# Fitting a nanobody to CutA, one substitution at a time

The target is the divalent-cation tolerance protein CutA from Archaea, a member of a widespread family of small proteins. The binder is a nanobody, a single antibody domain that usually grips its partner with three loops, CDR1, CDR2 and CDR3. Each variant below changes one or more residues of the best design so far, and its substitutions are kept only if it is predicted to bind better.

Every structure and every outcome here is computed; nobody has measured whether any of these nanobodies binds.

Target sequence: MKPLLIYITASTKQEAEQISEILIKKKLASCVNILPEIQSHYIWNGKLQKEKEVLMLVKTFDAKYKQVESTIKKIHSYETPCIVAIPIIKGNEAYLRWSKQCM

Starting design: QVQLQESGGGLVQAGESLRLSCAASGGTSRIRFMGWFRQAPGKEREFVASIIVKIGSTYAMDFVKGRFTISRDNSKNTLYLQMNSLKPEDTAVYYCAARVRPEGNPVHGAKQYWGQGTQVTVSS

Predicted complex (target, then binder):
């Protein structure tokens, strides 16, 4: 199994905390880091938007990705949430072993 | 636009119970989360509890866990907060909130709508 870091944005800290609790309890992640405030800049309808959001970093494995994605899509306040996976190409073996054991 | 109307607040003695209601109307199919916040005089609005509409999963802050229960009647688009074993420190204006998927922008942002609030006063 290859380790993944899944990058997810959410609308509020409370939403991110609730989603995180579900992922952990379903053993779909070993750890979720929540950065409670980020600023997202993007163009919508030709205009620059600046929104406050929350960033979630989900530590998991490639075998769990589809379940993580489907779970997030069911519960997220956004219709099309940002859910993107970043491969962890190297890591502390002991940490990754612990992470795998949580799942 | 989503509209939220709270009811059920009032004056009660410590140890008693209240049940708050929040009726939602207008665009309710776009609601993803509903929740309760409260604001005591001179303090910032604080989160109390929430429910994920699609799956019914609930979440509550530790300071109310075991005493407050959030629930929702999907058929009536009504959110409830059952408040048991009330304490004077629970005295606040309680606000219903809904986070909705905005029309047209499916990727970023949710809109948060608020009710007008209902006063809960707990005397010793």

Residues are numbered sequentially along each chain, so the nanobody numbers do not follow an antibody scheme. The starting design has no trustworthy placement on CutA: the model proposes a complex, but not one firm enough to read contacts from. The first comparisons therefore rest on general chemistry.

## Arg32 to Ile, Phe33 to Thr and Asn105 to Phe

Carrying Arg32 to Ile, Phe33 to Thr and Asn105 to Phe, the binder is predicted to be impaired in binding in relation to the starting design. The first two residues sit in CDR1 and the third in CDR3. Arg32 loses its charge, Phe33 its aromatic ring, and Asn105 swaps a polar side chain for a large apolar one. Neither design has a dependable pose, so the contacts cannot explain the drop, and the three effects cannot be separated. The starting design remains the best so far.

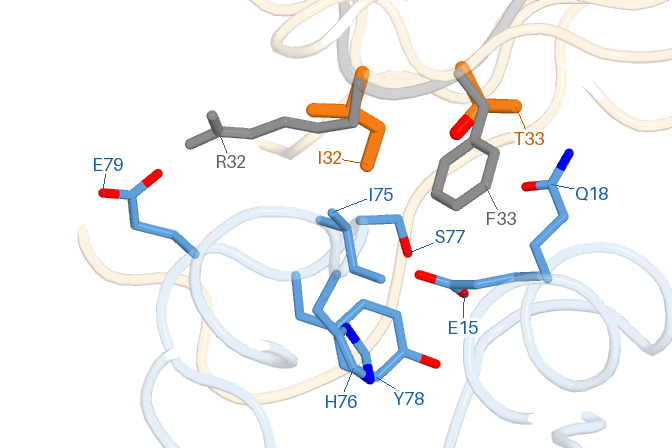
Arg32 to Ile and Phe33 to Thr in the binder, near target residues Glu15, Gln18, Ile75, His76, Ser77, Tyr78 and Glu79; the old side chains are gray, the new ones orange and the target's residues blue. The close-ups each come from a single predicted structure, whose polar contacts are dashed; the discussion ignores those that don't recur across predictions.

## Ile52 to Pro

Ile52 to Pro is predicted to render the binder less sticky toward the target. Position 52 lies in CDR2. Proline is smaller than isoleucine and stiffens the backbone, so a likely reason is that it disturbs the shape of this loop. That remains a guess, because neither version sits on CutA in a pose worth trusting. Ile52 stays.

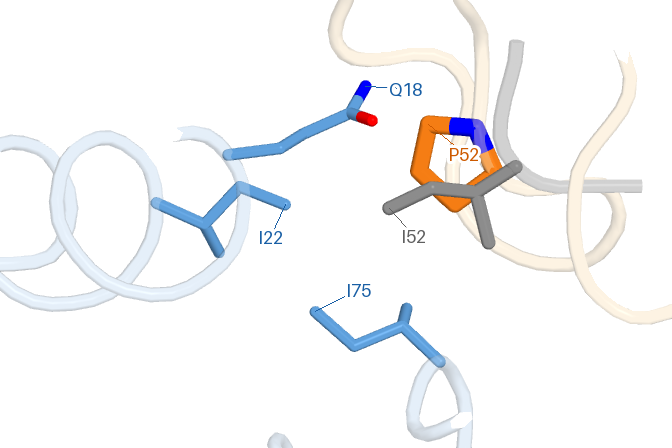
Ile52 to Pro in the binder, with target residues Gln18, Ile22 and Ile75.

## Gly109 to Met

Gly109 to Met in the binder is predicted to strengthen binding to the target. Glycine has no side chain to offer; methionine brings a long, flexible, apolar one to CDR3. In the model it makes light contact with the target's Tyr42, on a strand, and Tyr78, in a loop. An apolar chain beside two aromatic residues is a reasonable match, though such slight contacts may not account for the whole gain. Met109 is carried forward, and this variant becomes the best design so far.

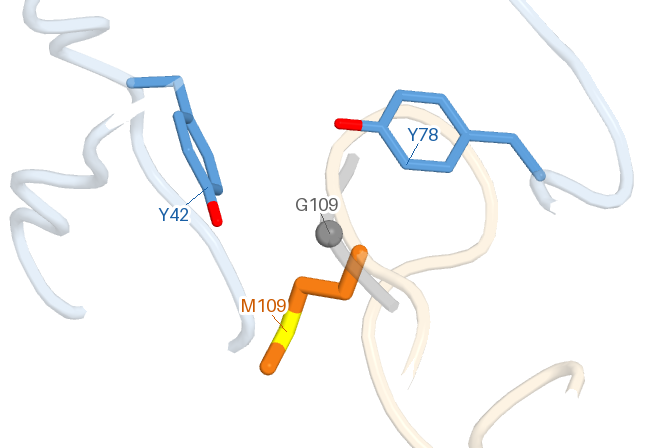
Gly109 to Met in the binder, with target residues Tyr42 and Tyr78.

## Tyr59 to Arg and Arg99 to Phe

Carrying Tyr59 to Arg and Arg99 to Phe, the binder is modelled as impaired in binding in relation to the best design so far. Before the change, Tyr59 in CDR2 lies against Glu17, Gln18 and Glu21 on a target helix, while Arg99 in CDR3 forms a salt bridge with the target's Glu15. Afterward neither position has a reliable placement. An arginine at 59 might have been expected to suit the two glutamates, but the aromatic contact is gone, and so is the charge pair at 99. Which loss matters more cannot be told from this pair. Both substitutions are dropped.

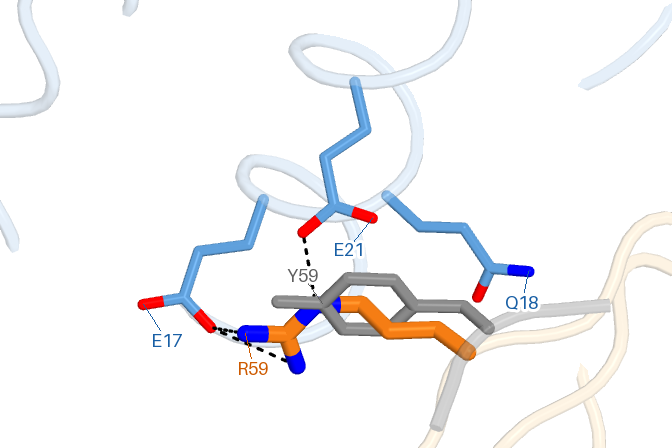
Tyr59 to Arg in the binder, with target residues Glu17, Gln18 and Glu21.

## Tyr59 to Asn, Val107 to Ile and Met109 to Gln

Tyr59 to Asn, Val107 to Ile and Met109 to Gln are together predicted to render the binder less sticky toward the target. In the best design so far, Tyr59 covers the helix at Glu17, Gln18 and Glu21, Val107 rests against the target's Thr80, and Met109 lightly meets Tyr42 and Tyr78. None of the replacements is placed with any confidence. Asparagine is much smaller than tyrosine and has no ring, so it probably covers less of the helix. The other two changes may contribute as well, and nothing here separates them. None is kept.

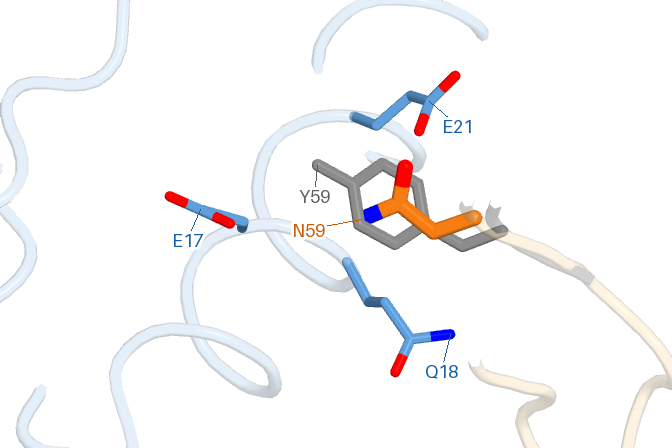
Tyr59 to Asn in the binder, with target residues Glu17, Gln18 and Glu21.

## Arg32 to Trp, Arg99 to Tyr and Met109 to Gly

Arg32 to Trp, Arg99 to Tyr and Met109 to Gly in the binder are together predicted to weaken binding to the target, and by a wide margin. In the best design so far, the side chain of Arg32 hydrogen-bonds to the backbone of the target's Lys74 and His76 and lies against Ser77. Arg99 holds its salt bridge with Glu15, and Met109 touches Tyr42 and Tyr78. With all three changed, the model no longer finds a dependable pose. Returning position 109 to glycine undoes a substitution that was favorable by itself, so it probably adds to the damage, but its share is unknown. The best design so far is unchanged.

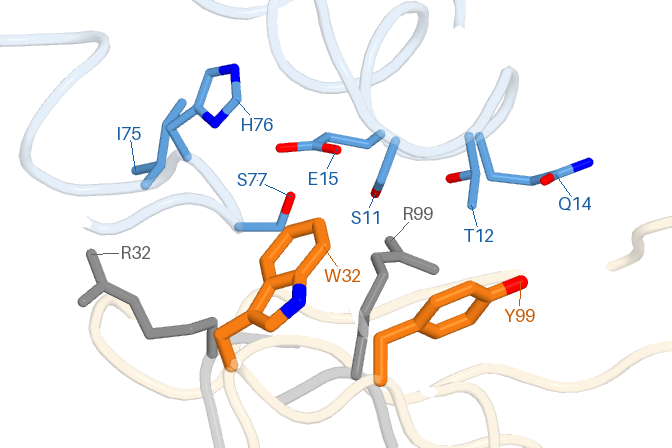
Arg32 to Trp and Arg99 to Tyr in the binder, near target residues Ser11, Thr12, Gln14, Glu15, Ile75, His76 and Ser77.

## Pro106 to Phe

Carrying Pro106 to Phe, the binder is expected to be impaired in binding in relation to the best design so far. Pro106, in CDR3, lies against the target's Trp44, and its backbone hydrogen-bonds with the backbone of Glu79 and Thr80. Phenylalanine is apolar too, but it is bulkier and lacks proline's rigid ring. The likely cost is the loop shape that lets the two backbones meet, although the new pose is too uncertain to show it. Pro106 stays.

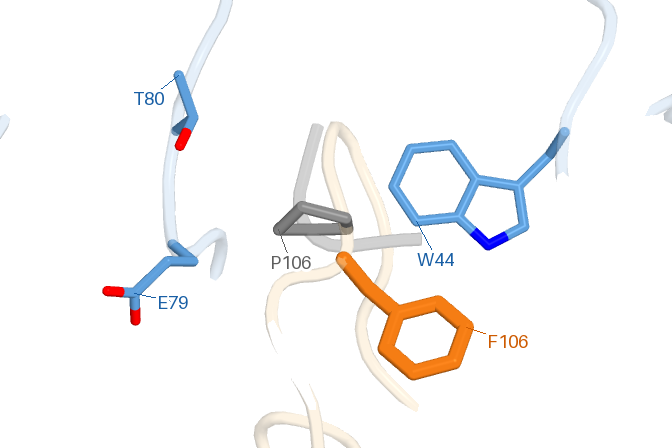
Pro106 to Phe in the binder, with target residues Trp44, Glu79 and Thr80.

## Arg99 to His

Arg99 to His is predicted to render the binder less sticky toward the target. This is position 99 changed alone. Arginine is firmly positive and pairs with the target's Glu15; histidine is shorter and mostly uncharged at neutral pH, so it is probably a poor stand-in for that salt bridge. No trustworthy pose remains to show what histidine does instead. Arg99 is retained.

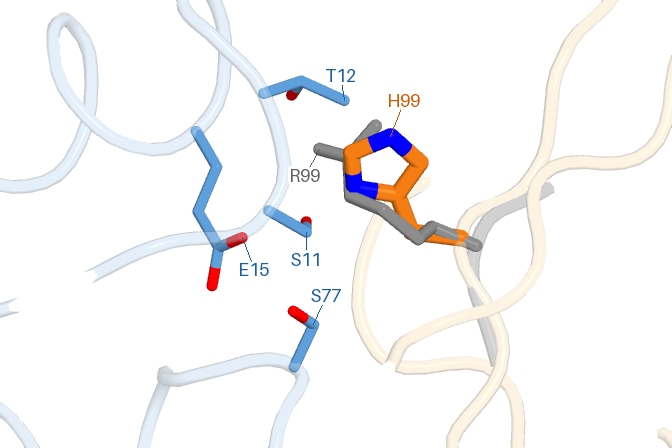
Arg99 to His in the binder, with target residues Ser11, Thr12, Glu15 and Ser77.

## Lys54 to Glu

Lys54 to Glu in the binder is predicted to leave binding to the target about as it is. Lys54, in CDR2, lies against the target's Lys74, which puts two positive charges near each other. Glutamate keeps that contact and replaces the like charge with an opposite one, which looks better on paper. Elsewhere, the binder's Asn105 loses its contact with the target's Tyr42, which may offset any benefit. Lys54 stays in the best design so far.

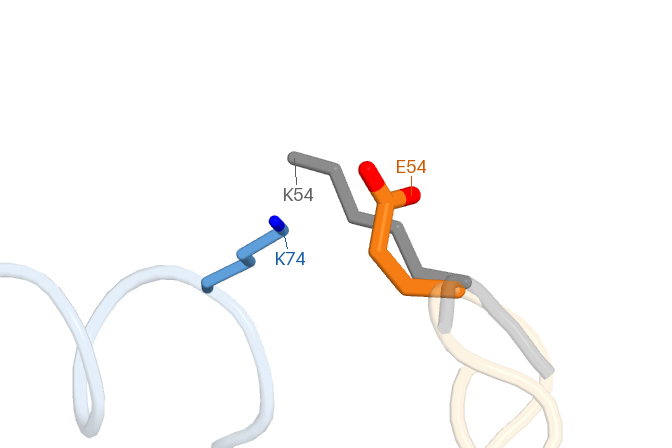
Lys54 to Glu in the binder, with target residue Lys74.

## Arg99 to Leu

Carrying Arg99 to Leu, the binder is predicted to be improved in binding in relation to the best design so far. The salt bridge with the target's Glu15 goes, and leucine instead nestles against Thr12, Glu15 and Ser77. The binder's Phe37 also gains a contact with Gln14, while Phe33 lets go of Ile75 and Asn105 of Tyr42. Histidine and leucine both give up the charge pair, yet only leucine gains, so the salt bridge is not essential. A compact apolar side chain probably suits this spot better. Leu99 is carried forward, in a new best design.

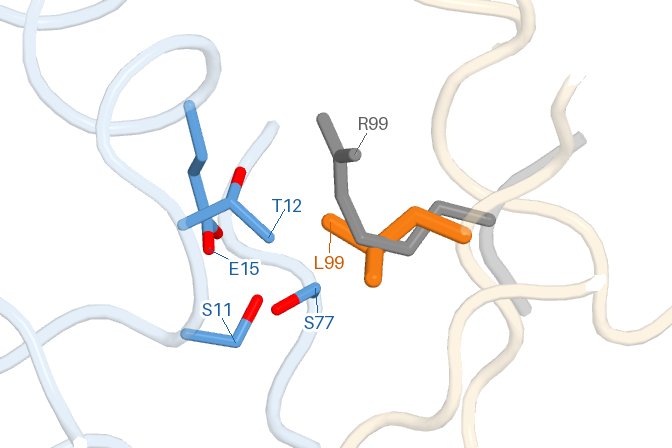
Arg99 to Leu in the binder, with target residues Ser11, Thr12, Glu15 and Ser77.

## Ser57 to Asp

Ser57 to Asp is predicted to render the binder stickier toward the target. At this CDR2 position the binder's backbone already hydrogen-bonds to the target's Gln18, and that bond survives. Aspartate's longer side chain adds a second hydrogen bond to Gln18 and reaches Ile22 on the same helix. The extra polar contact is the likely source of the gain, since nothing is given up for it. Asp57 joins Met109 and Leu99 in the best design so far.

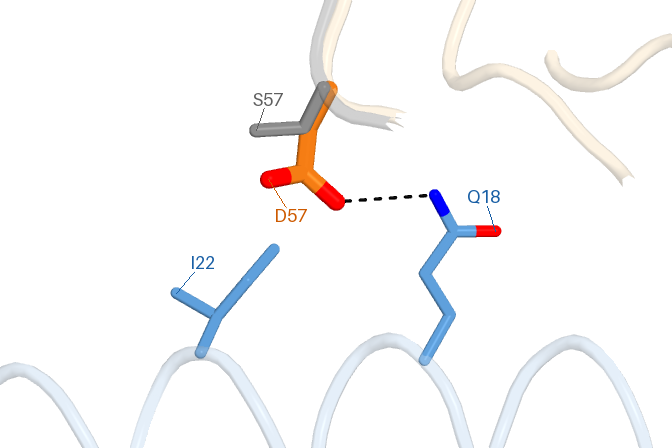
Ser57 to Asp in the binder, with target residues Gln18 and Ile22.

## Val107 to Pro

Val107 to Pro in the binder is predicted to leave binding to the target about as it is. Valine only grazes Tyr78 and Thr80. Proline lies against Trp44 and Glu79, and its backbone hydrogen-bonds with that of Glu79 and Thr80. Leu99, Arg101 and Met109 each pick up a contact too, with Ser11, the backbone of Tyr78 and Tyr42 respectively. In exchange, Asn105 loses a hydrogen bond to Tyr42, and Pro106 loses both its backbone hydrogen bond with Glu79 and its packing there. The trade seems roughly even. Val107 stays for now.

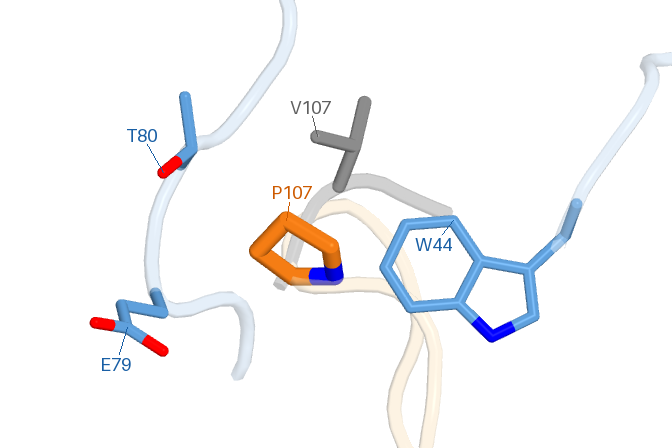
Val107 to Pro in the binder, with target residues Trp44, Glu79 and Thr80.

## Arg32 to Met and Ala110 to Ser

Carrying Arg32 to Met and Ala110 to Ser, the binder is modelled as improved in binding in relation to the best design so far. Arg32 gives up its hydrogen bonds to the backbone of Lys74 and His76; methionine keeps the contact with Ser77 and adds Ile75, an apolar partner. Ser110, in CDR3, still lies against Ser77 and Tyr78, and now hydrogen-bonds to Ser11 and Ser77, which alanine's side chain cannot do. Around them, Arg30 forms a salt bridge with Glu79, and Arg101 reaches the backbone of Lys73 and His76. The pair shares the credit. Both are carried forward.

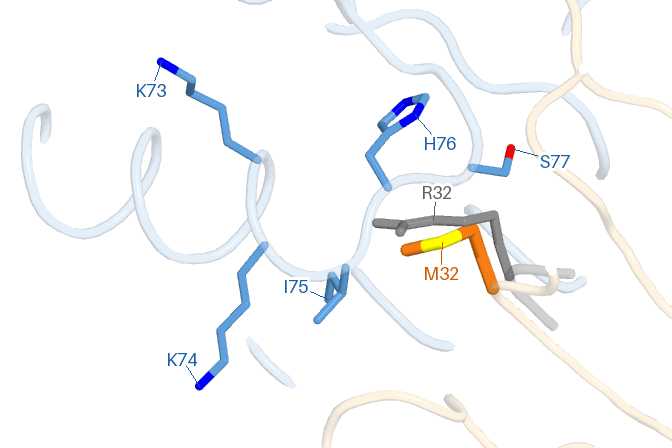
Arg32 to Met in the binder, with target residues Lys73, Lys74, Ile75, His76 and Ser77.

## Ile52 to Val

Ile52 to Val is predicted to render the binder no more or less sticky toward the target. Both side chains sit against the target's Gln18 and Ile75. Valine is also branched and apolar, just one carbon smaller, so the similar result is unsurprising. Ile52 stays in the best design so far.

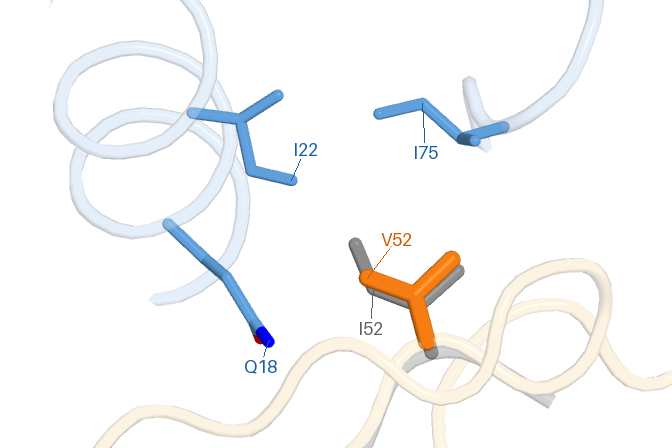
Ile52 to Val in the binder, with target residues Gln18, Ile22 and Ile75.

## Phe33 to Trp

Phe33 to Trp in the binder is predicted to leave binding to the target about as it is. Phe33 lies against Glu15 and Gln18. Tryptophan shifts to Gln14 and hydrogen-bonds to Gln18, something phenylalanine's side chain cannot do. Meanwhile Met32 loses its contact with Ile75, and Tyr59 its hydrogen bond to Glu17, which may cancel the benefit. Phe33 is kept here.

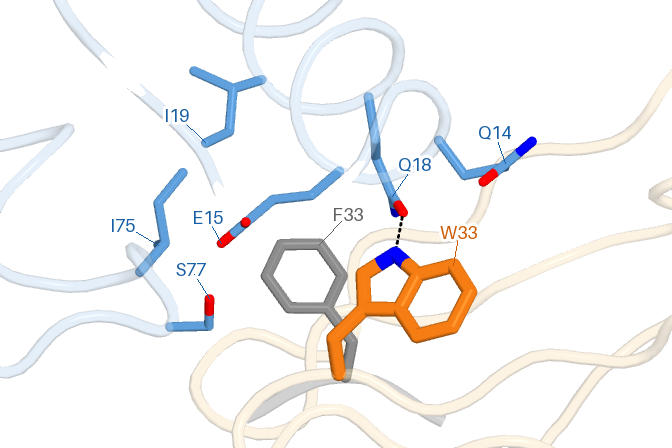
Phe33 to Trp in the binder, with target residues Gln14, Glu15, Gln18, Ile19, Ile75 and Ser77.

## Phe33 to Trp, Asn105 to Phe and Val107 to Pro

Carrying Phe33 to Trp, Asn105 to Phe and Val107 to Pro, the binder is predicted to be improved in binding in relation to the best design so far. Trp33 again meets Gln14 and hydrogen-bonds to Gln18. Pro107 lies against Trp44 and pairs its backbone with Glu79 and Thr80. Phe105 gives up asparagine's hydrogen bond to Tyr42 and only brushes Trp44. Nearby, Pro106 and Met109 both gain contact with Tyr42, and Arg101 reaches the backbone of Ser77 but releases that of Lys73. Arg30's salt bridge with Glu79 and Met32's contact with Ile75 also go.

Trp33 and Pro107 each came out level when tried alone, on slightly earlier or identical backgrounds. The gain may therefore come from the combination or from Phe105, which has no test of its own. All three are carried forward.

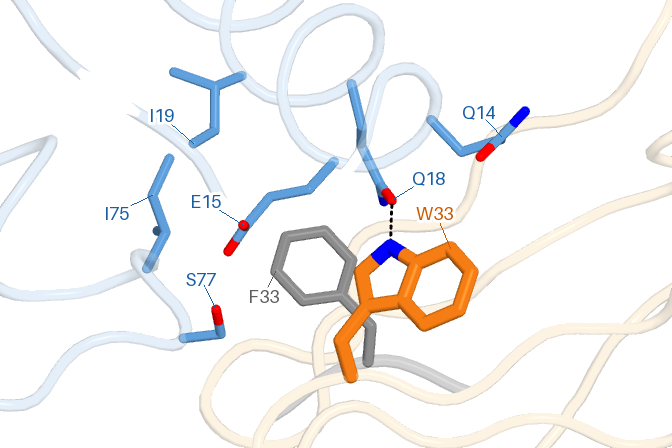
Phe33 to Trp in the binder, with target residues Gln14, Glu15, Gln18, Ile19, Ile75 and Ser77.

## The design that comes out ahead

This last variant is the overall best. It is predicted to bind far better than the starting design, and its modelled pose is now a confident one. It carries Met32, Trp33, Asp57, Leu99, Phe105, Pro107, Met109 and Ser110.

Final design: QVQLQESGGGLVQAGESLRLSCAASGGTSRIMWMGWFRQAPGKEREFVASIIVKIGDTYAMDFVKGRFTISRDNSKNTLYLQMNSLKPEDTAVYYCAALVRPEGFPPHMSKQYWGQGTQVTVSS

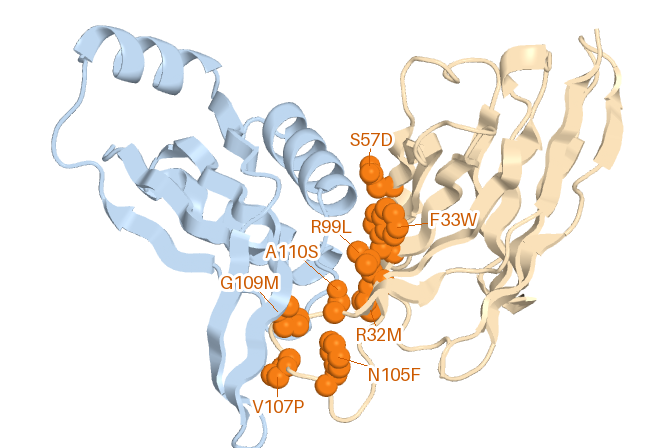
The whole final complex, with the target in pale blue, the binder in pale orange and the side chains that differ from the starting design as orange spheres.

## What this target wants from a binder

The predictions favor a binder that covers one CutA helix with CDR1 and CDR2 while CDR3 runs along the neighboring loops and strands.

On the helix, position 59 favors tyrosine, which spans Glu17, Gln18 and Glu21; arginine and asparagine both fared worse there, though always alongside other changes. Position 57 favors aspartate, the clearest single gain on this side. Position 52 wants a branched apolar side chain, isoleucine or valine, and not proline. Position 33 accepts phenylalanine or tryptophan. Position 54 tolerates either charge.

In CDR3, position 99 favors leucine over arginine, and arginine over histidine. Position 106 favors proline over phenylalanine beside Trp44. Position 109 favors methionine over glycine, near Tyr42 and, in the final model, Glu51 and Glu53. Arg101, never varied, hydrogen-bonds to the backbone of His76, Ser77 and Tyr78, and seems worth keeping.

Some lessons are less certain. Met32 and Ser110 improved the design only as a pair, and Phe105 was helpful only in company, having also appeared in a losing trio. Pro107 is neutral alone and part of a winning set.

What to avoid, on these predictions, is stiffening CDR2 at position 52, loosening CDR3 at position 106, or trading away Tyr59. A salt bridge is not automatically worth protecting, either: at position 99, a well-fitted apolar side chain is predicted to do better.